# Recognizing an acidic helical surface on a MazG-domain protein

A protein surface that mixes carboxylates with nonpolar side chains poses a double problem. A partner must cover the nonpolar patches while compensating any charged group that it takes out of water. The target here, an NTP pyrophosphohydrolase MazG putative catalytic core domain-containing protein from Rothia, presented such a surface, largely helical, to a nanobody.

Target sequence: MLKNDDYVYDMRDDDYYPPHLVQKVADELRKFDELLEAGERDPQKIQARADEVTKNINTLADEFDEEDSEIETVARESIAETFYLILKEYGLEEDFDIEELIAERDW

Starting nanobody: EVQLVESGGRLVRTGGSLRLSCAASGFTFSKSVMGWFRQAPGKEREVVAAIRIRIGLTWHADFVKGRFTISRDNAKNTVYLQMNSLKPEDTAVYYCAAARFFEQLGEPDYWGQGTQVTVSS

Folding the sequences together gives this model.
């Protein structure tokens, strides 16, 4: 499992983003990490969890907008890199294309 | 002052190998994405490869996959481009570039001066 501060590292390092919303994004990404830590390896189930997490992050975009923030380049790349780091922790980084993994994003 | 200094470009024969270096200074190297671009005579500059320095994640253009490899040395603030199986169409000026994120390599924050690679028959 990644340490809490390793989820969306660049978002945490940027005061443009409200810290409580950054933590909500991190908490969603942890659900993906938890699935893999529990030993799930079926690609369809992994994709389904990534879709669930991605869709939940889609709903957070309105909360960012309400606080004069936005899921944009920094956030987008930070989220994608977190998925990559999670996959790499379990040796799965070559089994998934990150853009395809998070295709349900609207950010 | 930010500086990106490329080196290693030279004349090589078809099928040869060459390693380019880009020494970086004046910005936080570890928080950047570094890329190699090339520009052949009469053509637009095109991205060849890129690397997210902190985590080592790389990307390579399809036209160089299996032949070119981007890498970095964090201790030296340097990125490399290992070029194998060189072809005449690889002849170009090769540029090092830096941005904060991969998406920003469409308009990088900083450029090097370029180093000439010439591949002869």
């Amino acid at each position: 499992m990644l340490k809490n501060d390793d989820y969306v590292y660049d978002m945490r390092d940027d005061d443009y983003y409200p810290p409580h919303l950054v933590q909500k994004v991190a908490d969603e990404l942890r659900k993906f990490d938890e699935l893999l830590e529990a030993g799930e390896r079926d690609p369809q189930k992994i994709q389904a969890r990534a879709d669930e997490v991605t869709k939940n992050i889609n709903t957070l975009a309105d909360e960012f907008d309400e606080e004069d923030s936005e899921i944009e380049t920094v956030a987008r790349e930070s989220i994608a890199e977190t998925f990559y780091l999670i996959l790499k922790e379990y040796g799965l980084e070559e089994d998934f294309d990150i853009e395809e993994l998070i295709a349900e994003r609207d950010w | 002052e930010v500086q990106l200094v490329e080196s290693g470009g030279r004349l090589v024969r078809t099928g040869g190998s060459l390693r380019l270096s880009c020494a970086a200074s004046g910005f936080t190297f570890s928080k950047s994405v570094m890329g190699w671009f090339r520009q052949a005579p009469g053509k637009e500059r095109e991205v060849v490869a890129a690397i997210r320095i902190r985590i080592g994640l790389t990307w390579h253009a399809d036209f160089v996959k299996g032949r070119f490899t981007i890498s970095r040395d964090n201790a030296k603030n340097t990125v490399y481009l290992q070029m194998n199986s060189l072809k005449p169409e690889d002849t170009a000026v090769y540029y090092c570039a830096a941005a904060r994120f991969f998406e920003q390599l469409g308009e990088p924050d900083y450029w090097g001066q370029g180093t000439q690679v010439t591949v002869s028959s």

All structures were computed, and every verdict on binding is a prediction drawn from a modeled interface, not a measurement. Each step altered the template, meaning the best design up to that point. Residues are numbered sequentially along each chain, not by an antibody scheme.

## Step 1. I55→L

In the nanobody's CDR2, I55 rested against target residues E81, Y84 and L85. According to the prediction, the I55→L variant bound far worse than the template. It could not be placed reliably on the target. Since the two side chains are isomers, the site probably discriminated by shape.

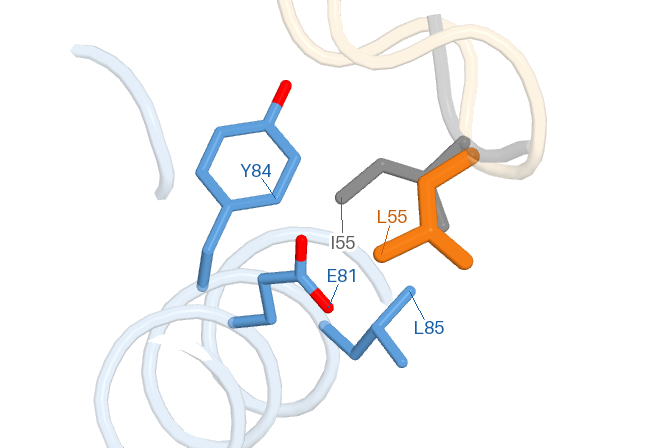
I55→L is shown with the old side chain in gray, the new one in orange and target residues E81, Y84 and L85 in blue. In every panel, a dashed line is a polar contact in that particular model; the description keeps to bonds found in a majority of the models.

## Step 2. F102→P

F102, in CDR3, hydrogen-bonded through its backbone to target E77. With F102→P applied, predicted binding was greatly reduced, and no dependable complex emerged. Proline lacks an amide hydrogen and restricts the backbone, either of which could have disrupted that bond.

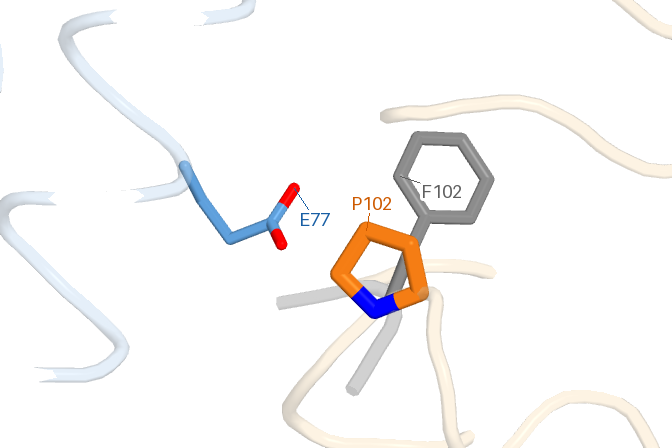
F102→P is shown beside target E77.

## Step 3. F102→Y

Tyrosine at the same position added a ring hydroxyl to the residue whose backbone met target E77. Set against the template, the F102→Y variant was computed to be inferior. Its placement was uncertain, and the backbone contact alone did not explain the loss.

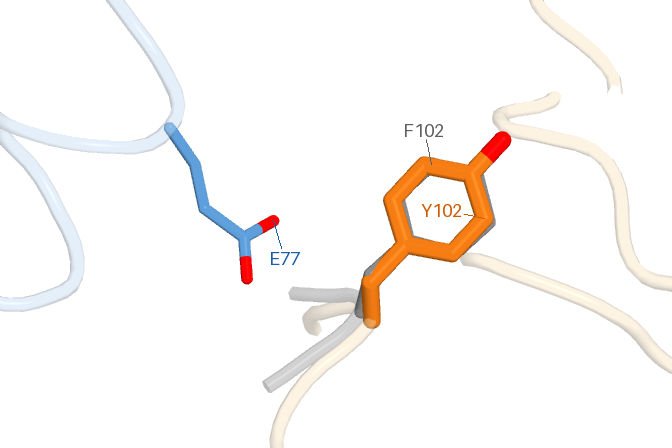
F102→Y is shown beside target E77.

## Step 4. R52→E

R52 of CDR2 formed salt bridges with target D10 and E81 and also lay against the latter. The prediction had the R52→E variant binding far more weakly than the template. No clear binding geometry remained, plausibly because a carboxylate now faced the acids that arginine had compensated.

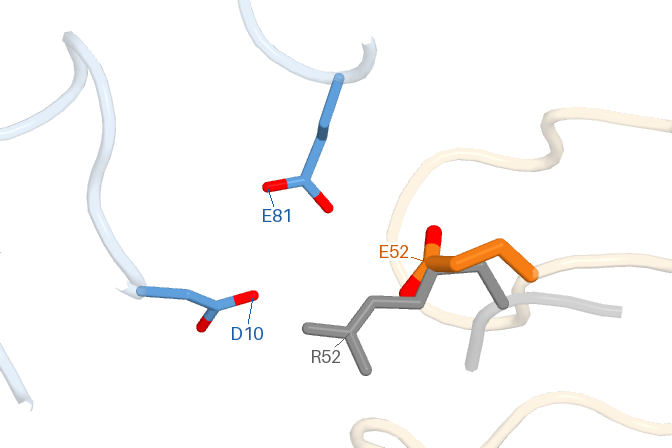
R52→E is shown with target D10 and E81.

## Step 5. R52→D/I55→F/F102→Y

These substitutions replaced the arginine bridging target D10 and E81, the isoleucine against target E81, Y84 and L85, and the phenylalanine bonded to target E77. With all three applied, expected binding fell sharply, and the model gave no trustworthy arrangement. Charge reversal and added bulk may both have contributed, but their shares could not be separated.

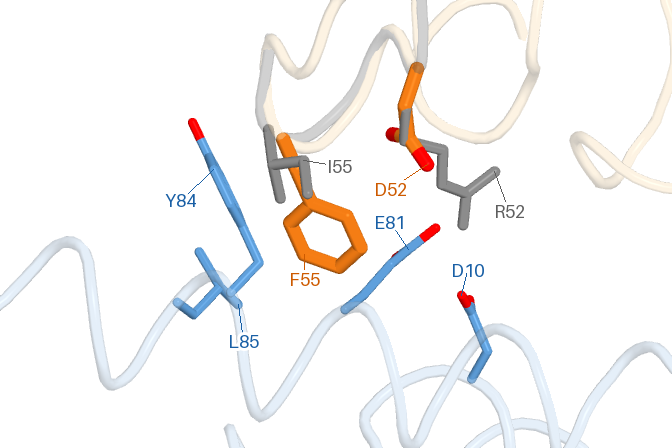
I55→F and R52→D are laid onto the template's pose, near target D10, E81, Y84 and L85.

## Step 6. E103→F

E103 of CDR3 touched and hydrogen-bonded to target T73 and formed a salt bridge with target R76. Its backbone bonded to target E77, whose charge lay close to its own. Compared with the template, the E103→F variant was predicted to be superior, and it became the new template.

F103 kept the backbone bond and covered target T73 and V74, while the nanobody's F101 lost contact with T73. A good fit of the ring, perhaps helped by relief of repulsion, apparently outweighed the lost polar contacts.

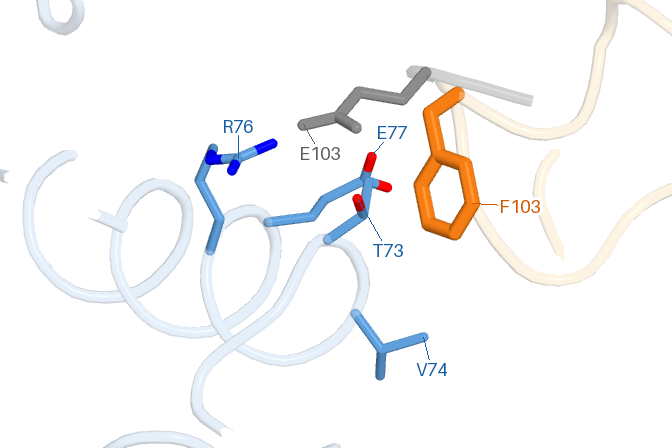
E103→F is shown with target T73, V74, R76 and E77.

## Step 7. F101→Y

F101 of CDR3 now lay against target D10, V74 and E77. According to the prediction, the F101→Y variant bound about as well as the template, which was retained. Tyrosine touched the same residues, suggesting that the ring made the contacts and the hydroxyl added little.

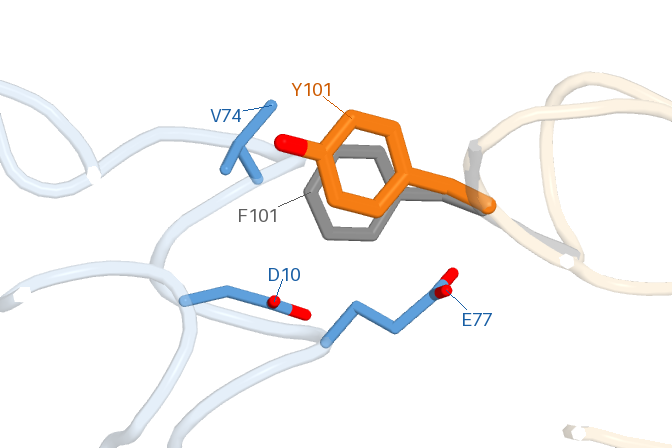
F101→Y is shown with target D10, V74 and E77.

## Step 8. L57→F

L57 of CDR2 leaned on target Y84. With L57→F applied, modeled binding was reduced. Phenylalanine still met that tyrosine, so the contacts offered no explanation, although the result showed that pairing aromatic rings need not bring a gain.

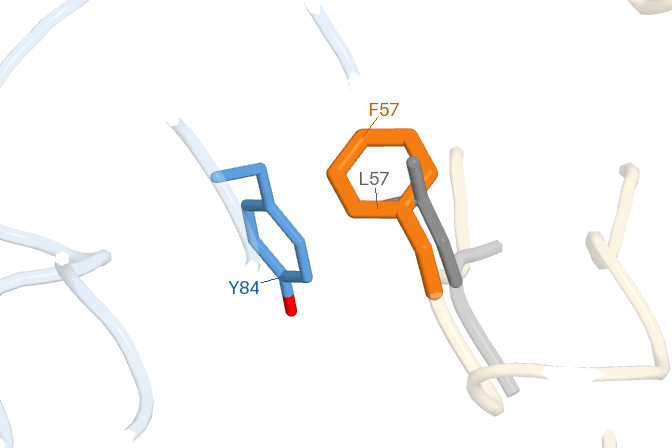
L57→F is shown beside target Y84.

## Step 9. F101→G

This substitution removed the CDR3 side chain that touched target D10, V74 and E77. Against the template, the F101→G variant was computed to be far inferior, and its position on the target was unresolved. Glycine probably both left a surface uncovered and loosened the loop.

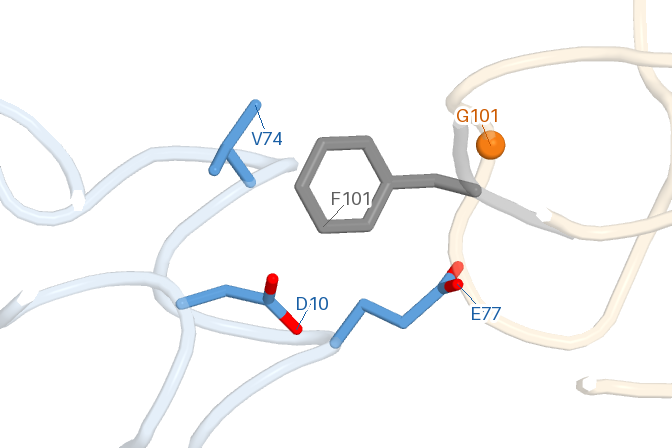
F101→G is laid onto the template's pose, near target D10, V74 and E77.

## Step 10. F103→L

F103 covered target T73 and V74, with its backbone bonded to target E77. The F103→L variant was predicted to bind far worse than the template and yielded no convincing complex. Being nonpolar and uncharged thus seemed insufficient here, and the advantage of phenylalanine more likely lay in its broad, flat face.

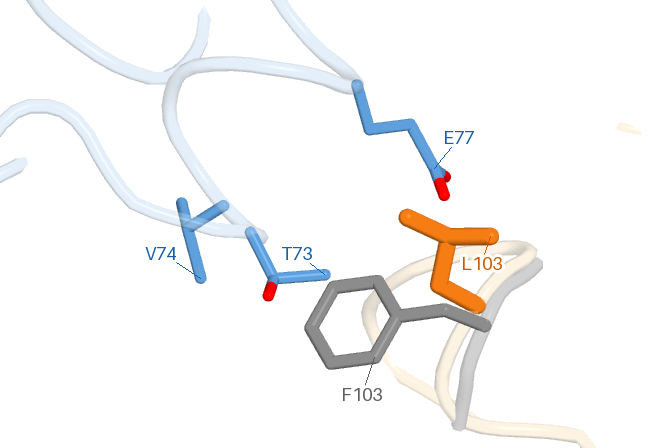
F103→L is laid onto the template's pose, near target T73, V74 and E77.

## Step 11. R54→Y

R54 of CDR2 lay against target Y9 and formed a salt bridge with target E81. With R54→Y applied, predicted binding dropped steeply, and the nanobody had no well-defined placement. Arginine can contact a ring while offering charge to nearby acids, a combination that tyrosine presumably could not replace.

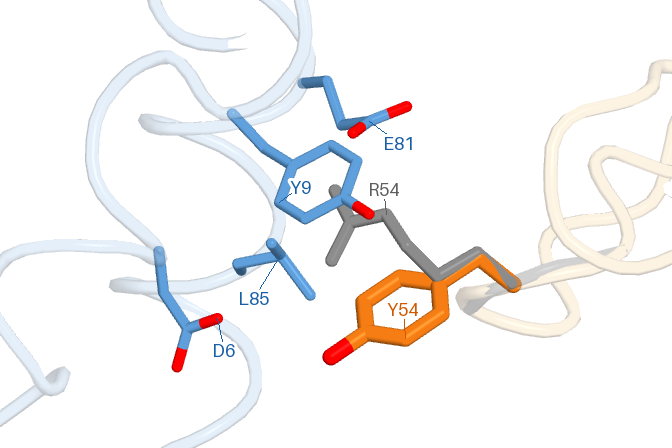
R54→Y is laid onto the template's pose, near target D6, Y9, E81 and L85.

## Step 12. L57→W

Tryptophan replaced the CDR2 leucine resting on target Y84. In predicted binding, the L57→W variant was essentially indistinguishable from the template, so leucine stayed. The indole reached target A80, E81, Y84 and I98, and the nanobody's I55 gained a backbone hydrogen bond to target K88. The cost of accommodating the ring may have offset the wider contact.

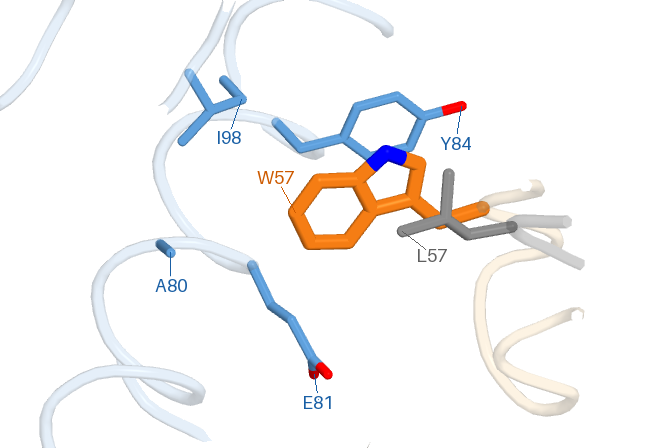
L57→W is shown with target A80, E81, Y84 and I98.

## Step 13. L57→M

The same leucine, against target Y84, was next exchanged for an unbranched side chain. According to the prediction, the L57→M variant bound better than the template, and it was carried forward.

M57 still touched target Y84. Elsewhere in CDR2, R52 gained a salt bridge to target E77 and close contact with target E81, I55 gained the backbone bond to target K88, and R54 lost its bridge to E81. Methionine's flexibility may have let the loop settle more favorably than leucine or either rigid ring allowed.

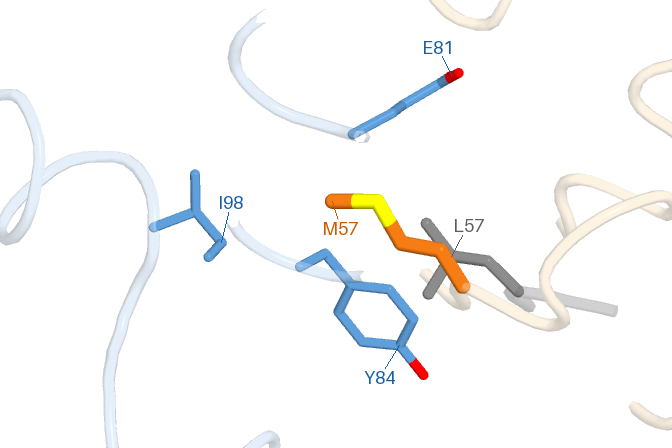
L57→M is shown with target E81, Y84 and I98.

## Step 14. I55→V/R100→N/F101→L

In the template, I55 contacted target E81, Y84, L85 and K88. In CDR3, R100 formed salt bridges with target D10 and D13, and F101 touched target D10, V74 and E77. With the three substitutions applied, expected binding was greatly reduced.

V55 kept the contacts of isoleucine, but N100 found no lasting partner and L101 only grazed target E77. The nanobody shifted, losing the packing of R52, R54 and F103 against target E81, Y9 and T73, respectively. New salt bridges from R54 to target E81 and from K65 to target D97 evidently did not compensate. The loss of CDR3 contacts was a plausible cause, although no substitution was isolated.

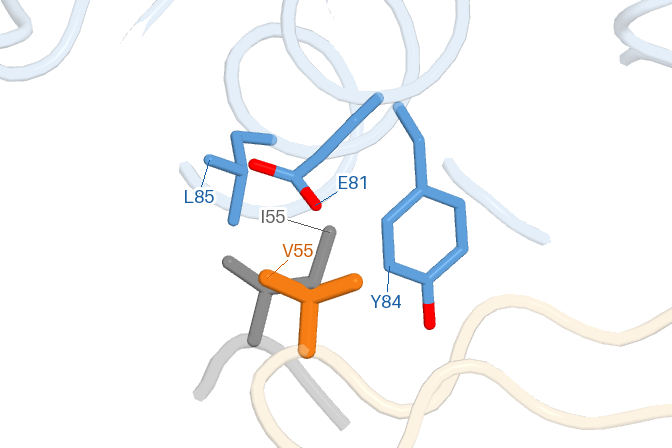
I55→V is shown with target E81, Y84 and L85.

## Step 15. F103→H

Histidine put a smaller, more polar ring where F103 covered target T73 and V74 and bonded through its backbone to target E77. Set against the template, the F103→H variant was computed to be inferior. H103 kept those contacts and added a hydrogen bond to E77, but the nanobody's R52 lost its salt bridge to that glutamate. The exchange may have been unfavorable, or the polar ring less suited to the patch.

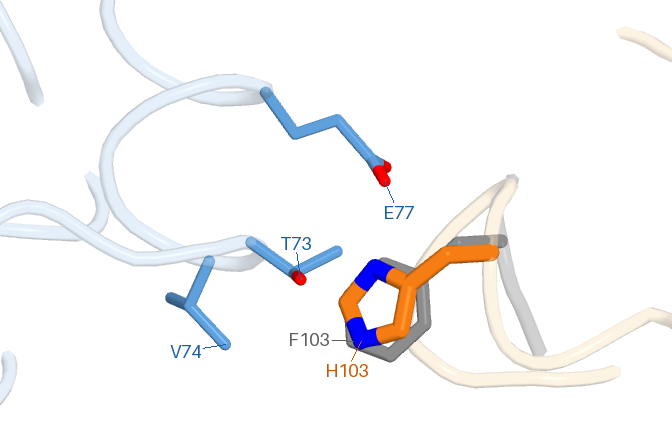
F103→H is shown with target T73, V74 and E77.

## Step 16. K31→E/F103→E/Q104→E

K31 of CDR1 formed a salt bridge with target D13. In CDR3, F103 contacted target T73, V74 and E77, while Q104 had no persistent partner. According to the prediction, the K31→E/F103→E/Q104→E variant bound better than the template, which it replaced.

E103 regained its hydrogen bond to target T73 and its salt bridge to target R76, lay against both, and kept the backbone bond to target E77. E104 made no stable contact. R54 recovered its bridge to target E81, M57 reached target I98, and F101 again touched T73.

There were apparent costs as well. E31 and E103 sat near the like charges of target D10 and E77, respectively, R52 lost its bridge to E77, and R100 lost those to target D10 and D13. The contacts did not clearly explain the net gain, and no single substitution could be credited. Since phenylalanine had outranked glutamate in step 6, the preference at position 103 may have depended on its surroundings.

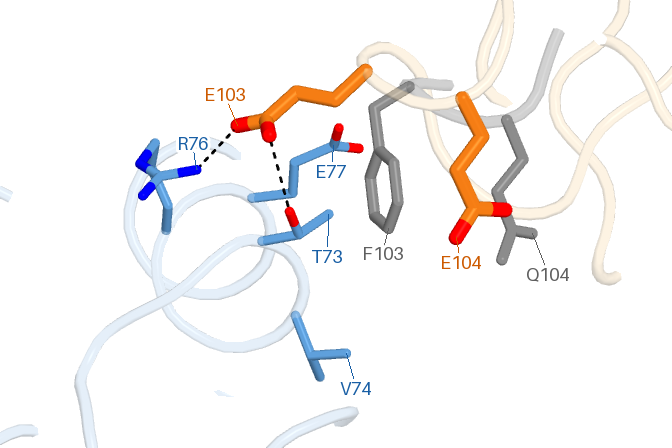
F103→E and Q104→E are shown with target T73, V74, R76 and E77.

## What the site asks of a binder

The best design was that of step 16, which differed from the start by K31→E/L57→M/Q104→E. Its predicted binding was far better than that of the starting nanobody, and its interface was modeled with moderate confidence.

Final nanobody: EVQLVESGGRLVRTGGSLRLSCAASGFTFSESVMGWFRQAPGKEREVVAAIRIRIGMTWHADFVKGRFTISRDNAKNTVYLQMNSLKPEDTAVYYCAAARFFEELGEPDYWGQGTQVTVSS

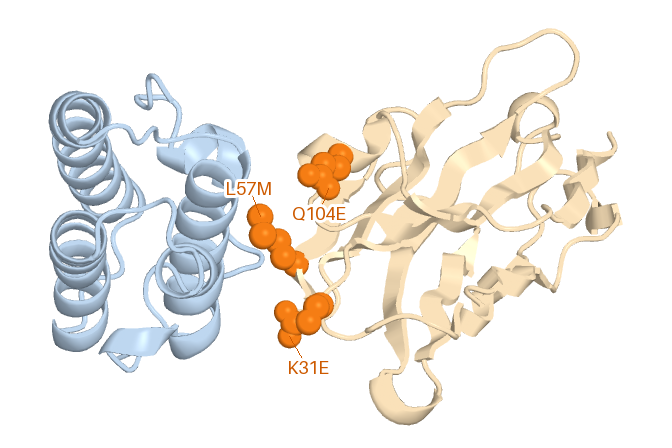
The final complex is shown with the target in pale blue, the nanobody in pale orange and the side chains that differ from the start as orange spheres.

The predictions favored an interface carried by CDR2 and CDR3. In CDR2, they favored arginines at 52 and 54 facing target Y9, D10 and E81, isoleucine at 55 against target Y84 and L85, and flexible methionine at 57. In CDR3, they favored phenylalanine or tyrosine at 101 over target V74, and phenylalanine at 102 with its backbone bonded to target E77. Position 103 was served either by phenylalanine on target T73 and V74 or, alongside E31 and E104 in the best design, by glutamate paired with target R76.

The predictions disfavored an acid at 52, tyrosine at 54, phenylalanine at 57, glycine at 101, proline or tyrosine at 102, and leucine or histidine at 103. Even leucine for isoleucine at 55 was costly. On this acidic surface, the shape and placement of each side chain appeared to matter more than overall charge or breadth of contact.